# Designing a minibinder against a Brevundimonas MmcQ/YjbR family protein

A protein surface that mixes charged and nonpolar side chains poses a chemical problem: a binder must cover the greasy parts without stranding charges away from water. The surface here belonged to an MmcQ/YjbR family DNA-binding protein from Brevundimonas, and the binder was a 94-residue miniprotein. All structures and effects on binding were predicted by computer, not measured.

Target sequence: MTKDEVDALIMALPGAEHSTAYGQPCWRIAGKFLTRLRAEDDSLALDVGSIERRDMLVEVDPEVFHITDHYRPYAYALIRIERVDPDWLKAELASRWRKVALAKLRKAHPEMAEAG

Starting binder: QRRLSAAGQRRLRELYEAFRELVRRQSRSGKSLSRSEQRRALREMGLSRIAVNFLIEIIAKNGGDPDAFIDATVEFFPGSLKKKDSFREELRRQ

Computed backbone of the complex, before any changes:
């Protein structure tokens, strides 16, 4: 995916906004940090729910998923935008949105709920 | 259209083949291997520590059921496995 395609995908999430964190560009969901694009390697830094899931993503598809030592103690994966499947990324961003968005925002957007 | 990379698909197939080989070894021996024995066998097949841990947990939780491997894999890569039944058939054919 291109940078513009990634931006369009993220900005389609309810409450998504361009912002900064520690002086670097990022995306937030109604003020809450979502993800950022690393300039060093064009990778999204995204919380994928658990260290175990992060480790298996990196193990199975290291062309797409990686980490540096900084991220090792956290449930973050570094996701190379040039390699990632857009459908996978869309589903993962929606999953992260459901965890980041406050209850008021989630209630306003029932279309974002995971099918039961 | 879009799925796991070609390398990622090969890697999942390699994990599945190792899973099936371990299950076959347990069936031929007539007993369940210990966690130590399972770990050693999978490491001898060339799997990383992370892949070994993944497969051992599937077996501990569900036994040697091929559907347990597929279900665990779909949980990790939900958007990339568009047709669960088609993926299941592809793995069995291999």
């Amino acid at each position: 995916m291109t940078k513009d395609e990634v931006d369009a995908l993220i900005m389609a999430l309810p409450g998504a906004e361009h912002s900064t964190a520690y002086g670097q560009p990022c995306w937030r969901i109604a003020g809450k940090f979502l993800t950022r694009l690393r300039a060093e390697d064009d990778s999204l830094a995204l919380d994928v729910g658990s260290i175990e899931r992060r480790d298996m993503l990196v193990e199975v598809d290291p062309e797409v998923f990686h980490i540096t030592d900084h991220y090792r103690p956290y449930a973050y994966a570094l996701i190379r935008i040039e390699r990632v499947d857009p459908d996978w990324l869309k589903a993962e961003l929606a999953s992260r949105w459901r965890k980041v968005a406050l209850a008021k925002l989630r209630k306003a957007h029932p279309e974002m709920a995971e099918a039961g | 259209q879009r799925r796991l990379s070609a390398a990622g698909q090969r890697r999942l197939r390699e994990l599945y083949e190792a899973f099936r080989e371990l299950v076959r070894r347990q069936s031929r021996s007539g007993k369940s291997l210990s966690r130590s024995e399972q770990r050693r066998a999978l490491r001898e097949m060339g799997l990383s520590r992370i892949a070994v841990n993944f497969l051992i947990e599937i077996i501990a939780k569900n036994g040697g059921d091929p559907d347990a491997f597929i279900d665990a894999t779909v949980e990790f890569f939900p958007g990339s496995l568009k047709k669960k039944d088609s993926f299941r058939e592809e793995l069995r054919r291999q």

Each mutant was built from, and compared with, the best design so far. Replacements always refer to the binder.

## 1. I50H

I50, in helix 3, had no assignable contacts because the starting design lacked a reliable docking position. Predicted binding was diminished by I50H. The histidine mutant did not dock convincingly either, leaving no contacts to explain the drop.

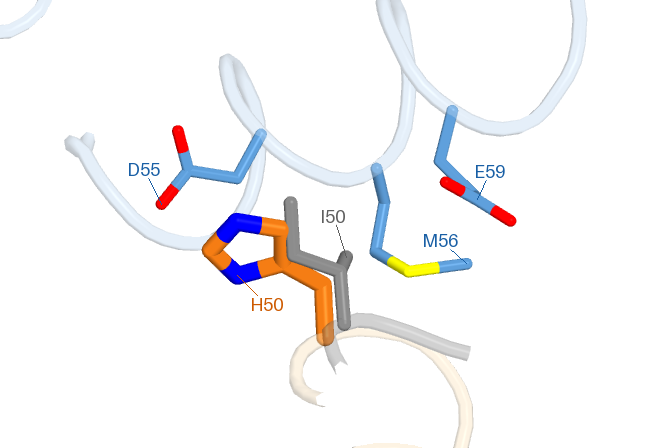
I50H beside target D55, M56 and E59, with the old side chain gray, the new one orange and target residues blue. Dashes in these pictures mark polar contacts in a single prediction; a bond that most other predictions lack is treated as absent in the text.

## 2. R2Q/L12A

R2, in the N-terminal loop, and L12, in helix 1, likewise had no known partners. Given R2Q/L12A, the binder was expected to bind worse. Its placement stayed uncertain, and the loss of a charge could not be separated from the loss of nonpolar bulk.

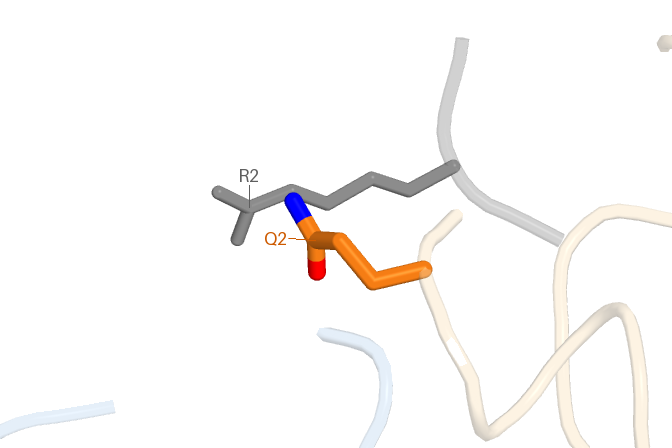
R2Q, with the old binder laid onto the new pose and no target residue close enough to draw.

## 3. G8I

G8, in helix 1, had neither a side chain nor an established contact. In the G8I mutant, predicted recognition of the target was poorer than in the starting design. No dependable complex emerged, so crowding by the branched isoleucine was only a possibility.

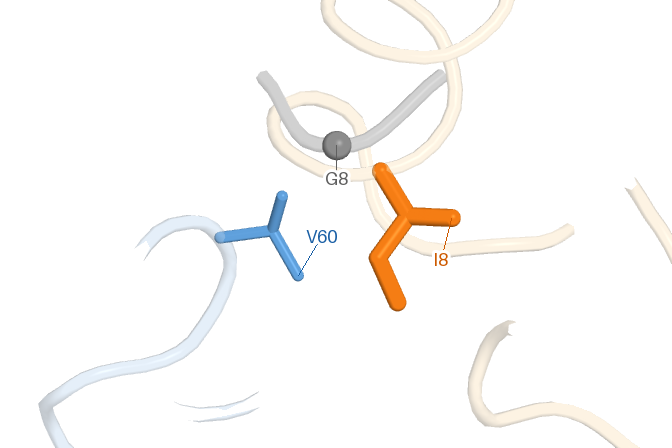
G8I near target V60, with the old binder laid onto the new pose.

## 4. R11K/I50A

This mutant changed R11 in helix 1 and I50 in helix 3, both still without defined contacts. It was the stronger predicted binder and became the best design so far. A credible complex appeared, with K11 against target E59 and A50 against target D55 and M56. Alanine may have let helix 3 approach more closely, though neither replacement was tested alone.

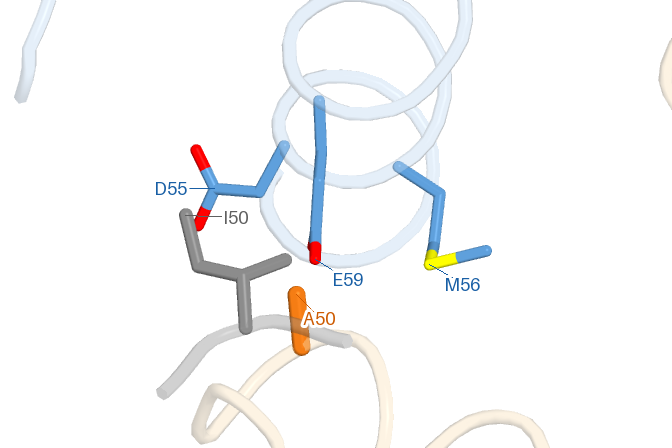
I50A with target D55, M56 and E59.

## 5. F54L/F76Y

F54, in helix 3, lay against target M56. F76, in helix 4, touched target R53 and M56, and its backbone hydrogen-bonded to target W88. F54L/F76Y greatly diminished predicted binding, and the binder lost its defined placement. Either the smaller leucine or the added hydroxyl could have disturbed the packing around M56.

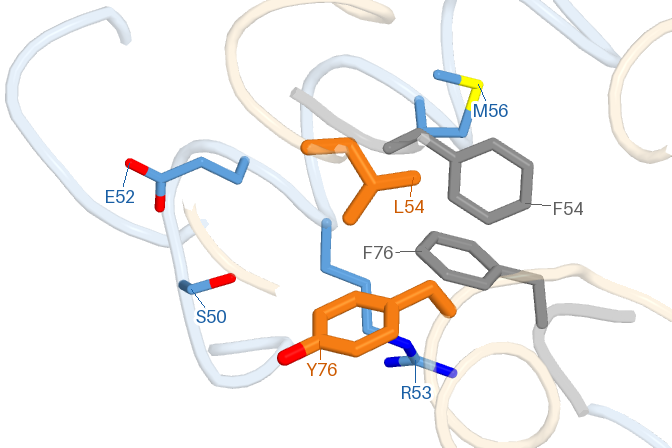
F54L and F76Y with target S50, E52, R53 and M56.

## 6. R43E/F76L

R43, in helix 2, made no lasting target contact, whereas F76 rested on target R53 and M56. With R43E/F76L, the binder was expected to bind far better, and both replacements were kept. E43 stayed out of the interface. L76 nestled against target M56 and L57, with backbone hydrogen bonds to target R53 and W88. Binder K11 also reached target V60, and binder F77 reached W88, although binder R2 lost its salt bridge to target D61. Leucine probably fitted this patch better than a rigid ring, but the charge reversal may also have contributed.

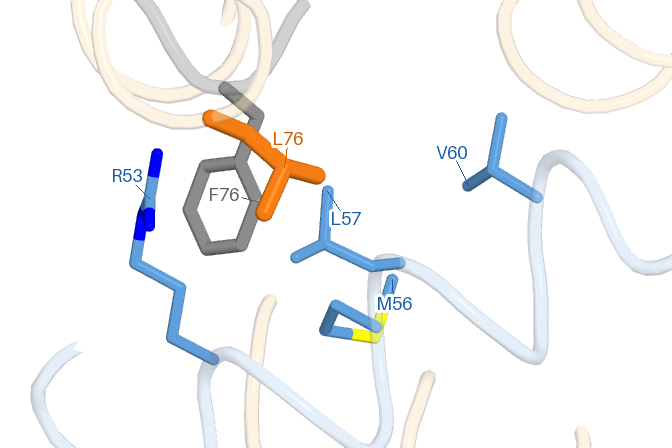
F76L with target R53, M56, L57 and V60.

## 7. K11L

K11 lay along target E59 and V60 and formed a salt bridge with E59. In the K11L mutant, predicted recognition was far poorer than in the best design so far. Leucine touched target M56, E59 and V60, but the salt bridge was gone and the binder shifted, losing the L76 backbone bond to target W88. Lysine seemed to suit this spot by offering both a nonpolar stem and a charged tip.

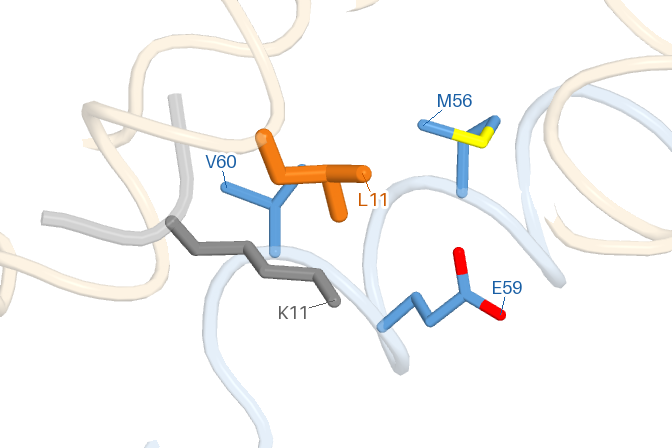
K11L with target M56, E59 and V60.

## 8. L76F

L76F restored phenylalanine where leucine had packed on target M56 and L57 and bonded through its backbone to target R53 and W88. This mutant was by far the weaker predicted binder, with no reliable docking position. Because E43 was retained, the comparison isolated position 76 and supported leucine as a real contributor in mutant 6.

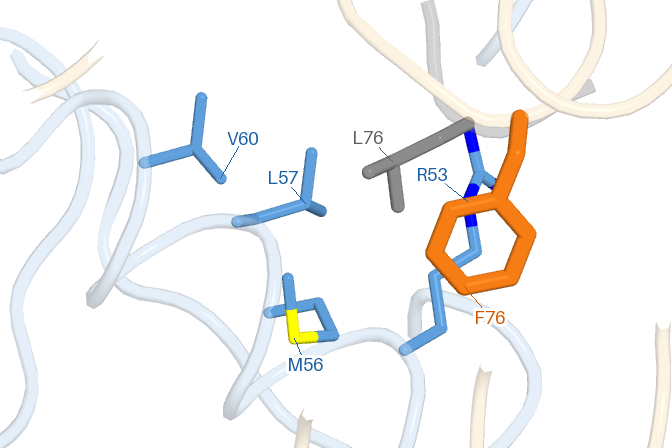
L76F with target R53, M56, L57 and V60.

## 9. L4A/F54Y/E75Q/L76F

Before these replacements, L4 in the N-terminal loop touched target D61, and F54 touched target M56. In helix 4, E75 bonded through its backbone to target R53, and L76 covered target M56 and L57. Together, the replacements diminished predicted binding. A4 only grazed D61, Y54 and F76 both contacted R53 and M56, and the Q75 backbone bonded to target W88. The binder shifted, pulling its F77 off target L57, V60 and W88. Phenylalanine could therefore dock at position 76 in this setting, but no single replacement could be blamed for the decline.

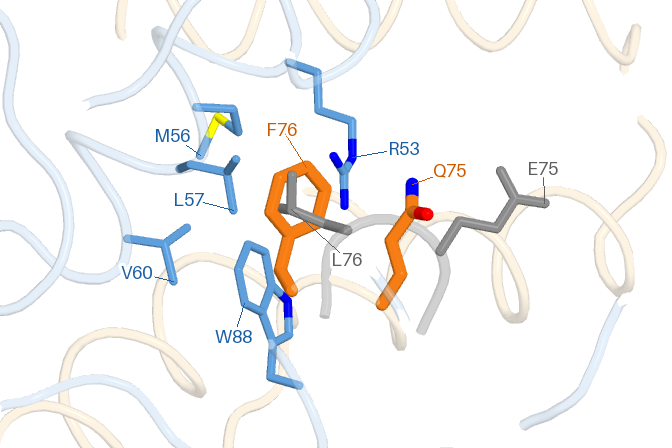
E75Q and L76F with target R53, M56, L57, V60 and W88.

## 10. F77H

F77, in the loop after helix 4, packed against target L57, V60 and W88. Given F77H, the binder was predicted to bind better, and histidine was carried forward. H77 merely brushed target D61, but the binder repositioned. Its R2 regained the salt bridge to D61, its L4 met target V60 and its L15 met target M56, while the L76 backbone bond to W88 was lost. The benefit probably came from this new seating more than from histidine's own contacts.

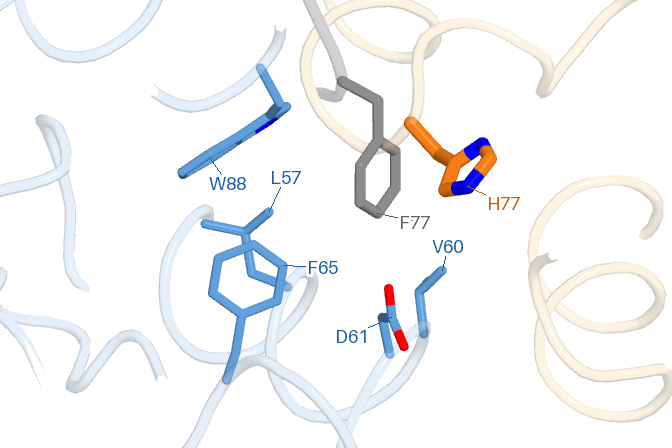
F77H with target L57, V60, D61, F65 and W88.

## 11. E57R

Binder E57, in helix 3, hydrogen-bonded to target S50 and pressed against the like-charged target E52. In the E57R mutant, predicted recognition was far poorer than in the best design so far. Arginine did form a salt bridge with E52, but binder L15 and A51 lost target M56, and binder F54 lost target R53. Accommodating the long side chain may have cost more packing than the ion pair repaid.

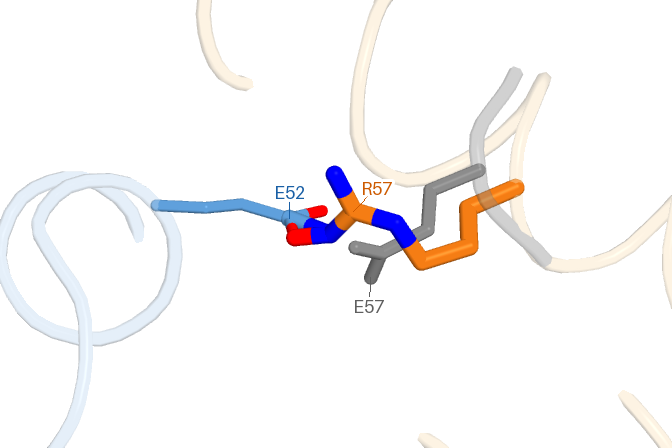
E57R with target E52, the old binder laid onto the new pose.

## 12. A51M/L76W

A51, in helix 3, touched target M56, and L76 touched both M56 and target L57. The A51M/L76W mutant was a much weaker predicted binder and no longer docked convincingly. Enlarging two side chains around M56 probably overfilled the space, although their effects were not separated.

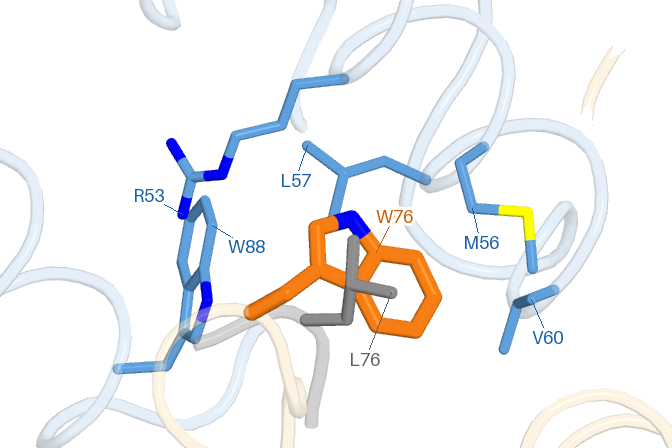
L76W with target R53, M56, L57, V60 and W88.

## 13. T73I

T73, in helix 4, had no persistent contact with the target. Predicted binding was enhanced by T73I, which was retained. Isoleucine made no lasting contact either, yet binder K11 regained target V60, binder F54 reached target E52, and the H77 backbone bonded to target W88. Binder A51 left target M56, and binder E75 gave up a backbone bond to W88. The effect was presumably indirect, perhaps through packing within the binder.

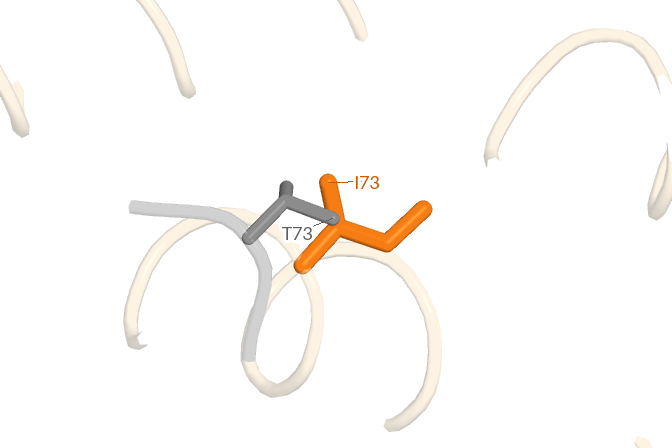
T73I, with no target residue close enough to draw.

## 14. L4I/L12R/F54Y/P78A

L4 touched target V60 and D61, L12 touched V60, and F54 spanned target E52, R53 and M56. P78, in the loop after helix 4, rested on target D61 and F65. With all four replaced, the binder was expected to bind far worse. R12 and Y54 kept the old partners, but I4 lost steady contact and A78 only skimmed target D85 and W88. The backbone bond to W88 passed from H77 to E75. Thinner packing around V60 and D61 was a plausible cause, as was placing a charge against valine.

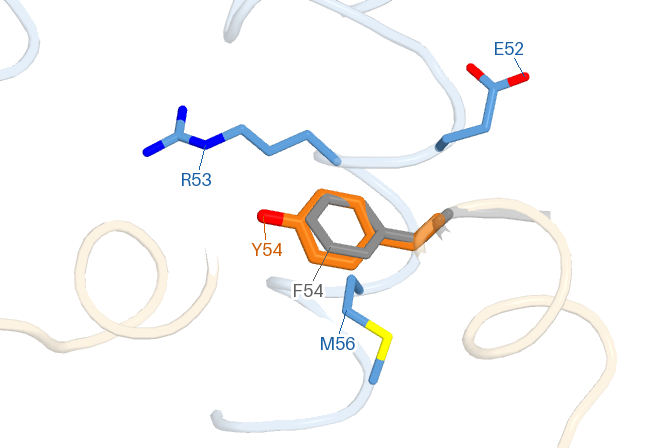
F54Y with target E52, R53 and M56.

## 15. G8N

G8 made only glancing contact with target V60. In the G8N mutant, predicted recognition was far poorer than in the best design so far. Asparagine hydrogen-bonded to the V60 backbone, but binder L4 came away from V60 and target D61, and binder F54 left target E52. Taken with G8I, this suggested that there was little room for a side chain here.

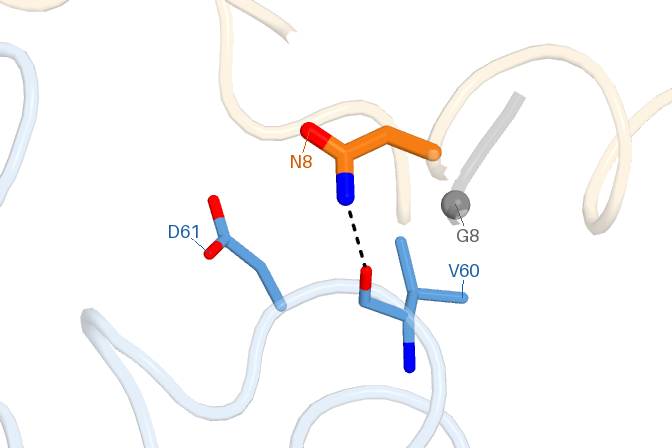
G8N with target V60 and D61.

## 16. Q1S/G30P/E57A/F69V

Q1, at the N-terminus, barely reached target D85, while G30 in a loop and F69 in helix 4 had no steady contacts. Binder E57 still sat against the like-charged target E52. This mutant was the stronger predicted binder, and all four replacements were kept. S1 still grazed D85, and P30 and V69 stayed off the interface. A57 kept the contact with E52 without the repulsion or arginine's bulk, a plausible benefit that was not tested alone.

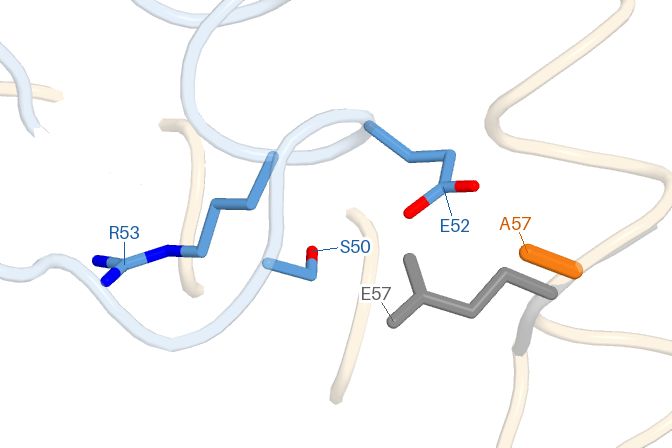
E57A with target S50, E52 and R53.

## The resulting design

Mutant 16 was the best overall, with a confidently modelled interface and far better predicted binding than the start. It carried Q1S/R11K/G30P/R43E/I50A/E57A/F69V/T73I/F76L/F77H.

Final binder: SRRLSAAGQRKLRELYEAFRELVRRQSRSPKSLSRSEQRRALEEMGLSRAAVNFLIAIIAKNGGDPDAVIDAIVELHPGSLKKKDSFREELRRQ

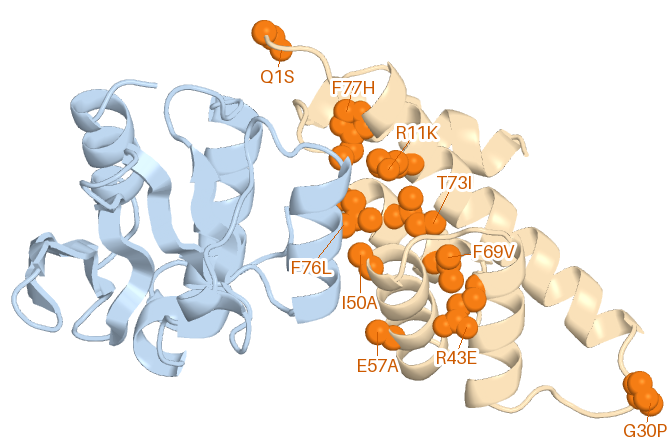
The final complex, with the target pale blue, the binder pale orange and side chains that differ from the start as orange spheres.

## What this target wants from a binder

The predictions favored close nonpolar packing on target M56, L57 and V60. Binder L15, F54 and L76 surrounded M56, while binder L4 and L12 covered V60. Leucine was preferred at position 76, and every mutant that introduced an aromatic residue there fared worse.

On the acidic side chains nearby, the models favored binder K11 against target E59 and retained binder R2, which paired with target D61 and E63. Binder S48 hydrogen-bonded to E59, and binder P78 packed on D61 and target F65. The backbones of binder E75, H77 and L81 bonded to target R53, W88 and D87, respectively. Histidine was preferred to phenylalanine at position 77, and isoleucine to threonine at position 73, both apparently for indirect reasons.

The best design was small at the remaining close approaches, with glycine at position 8 and alanine at 50 and 57. The predictions argued against adding bulk there or exchanging K11 for leucine. They also discouraged gaining a salt bridge or hydrogen bond at the expense of existing packing.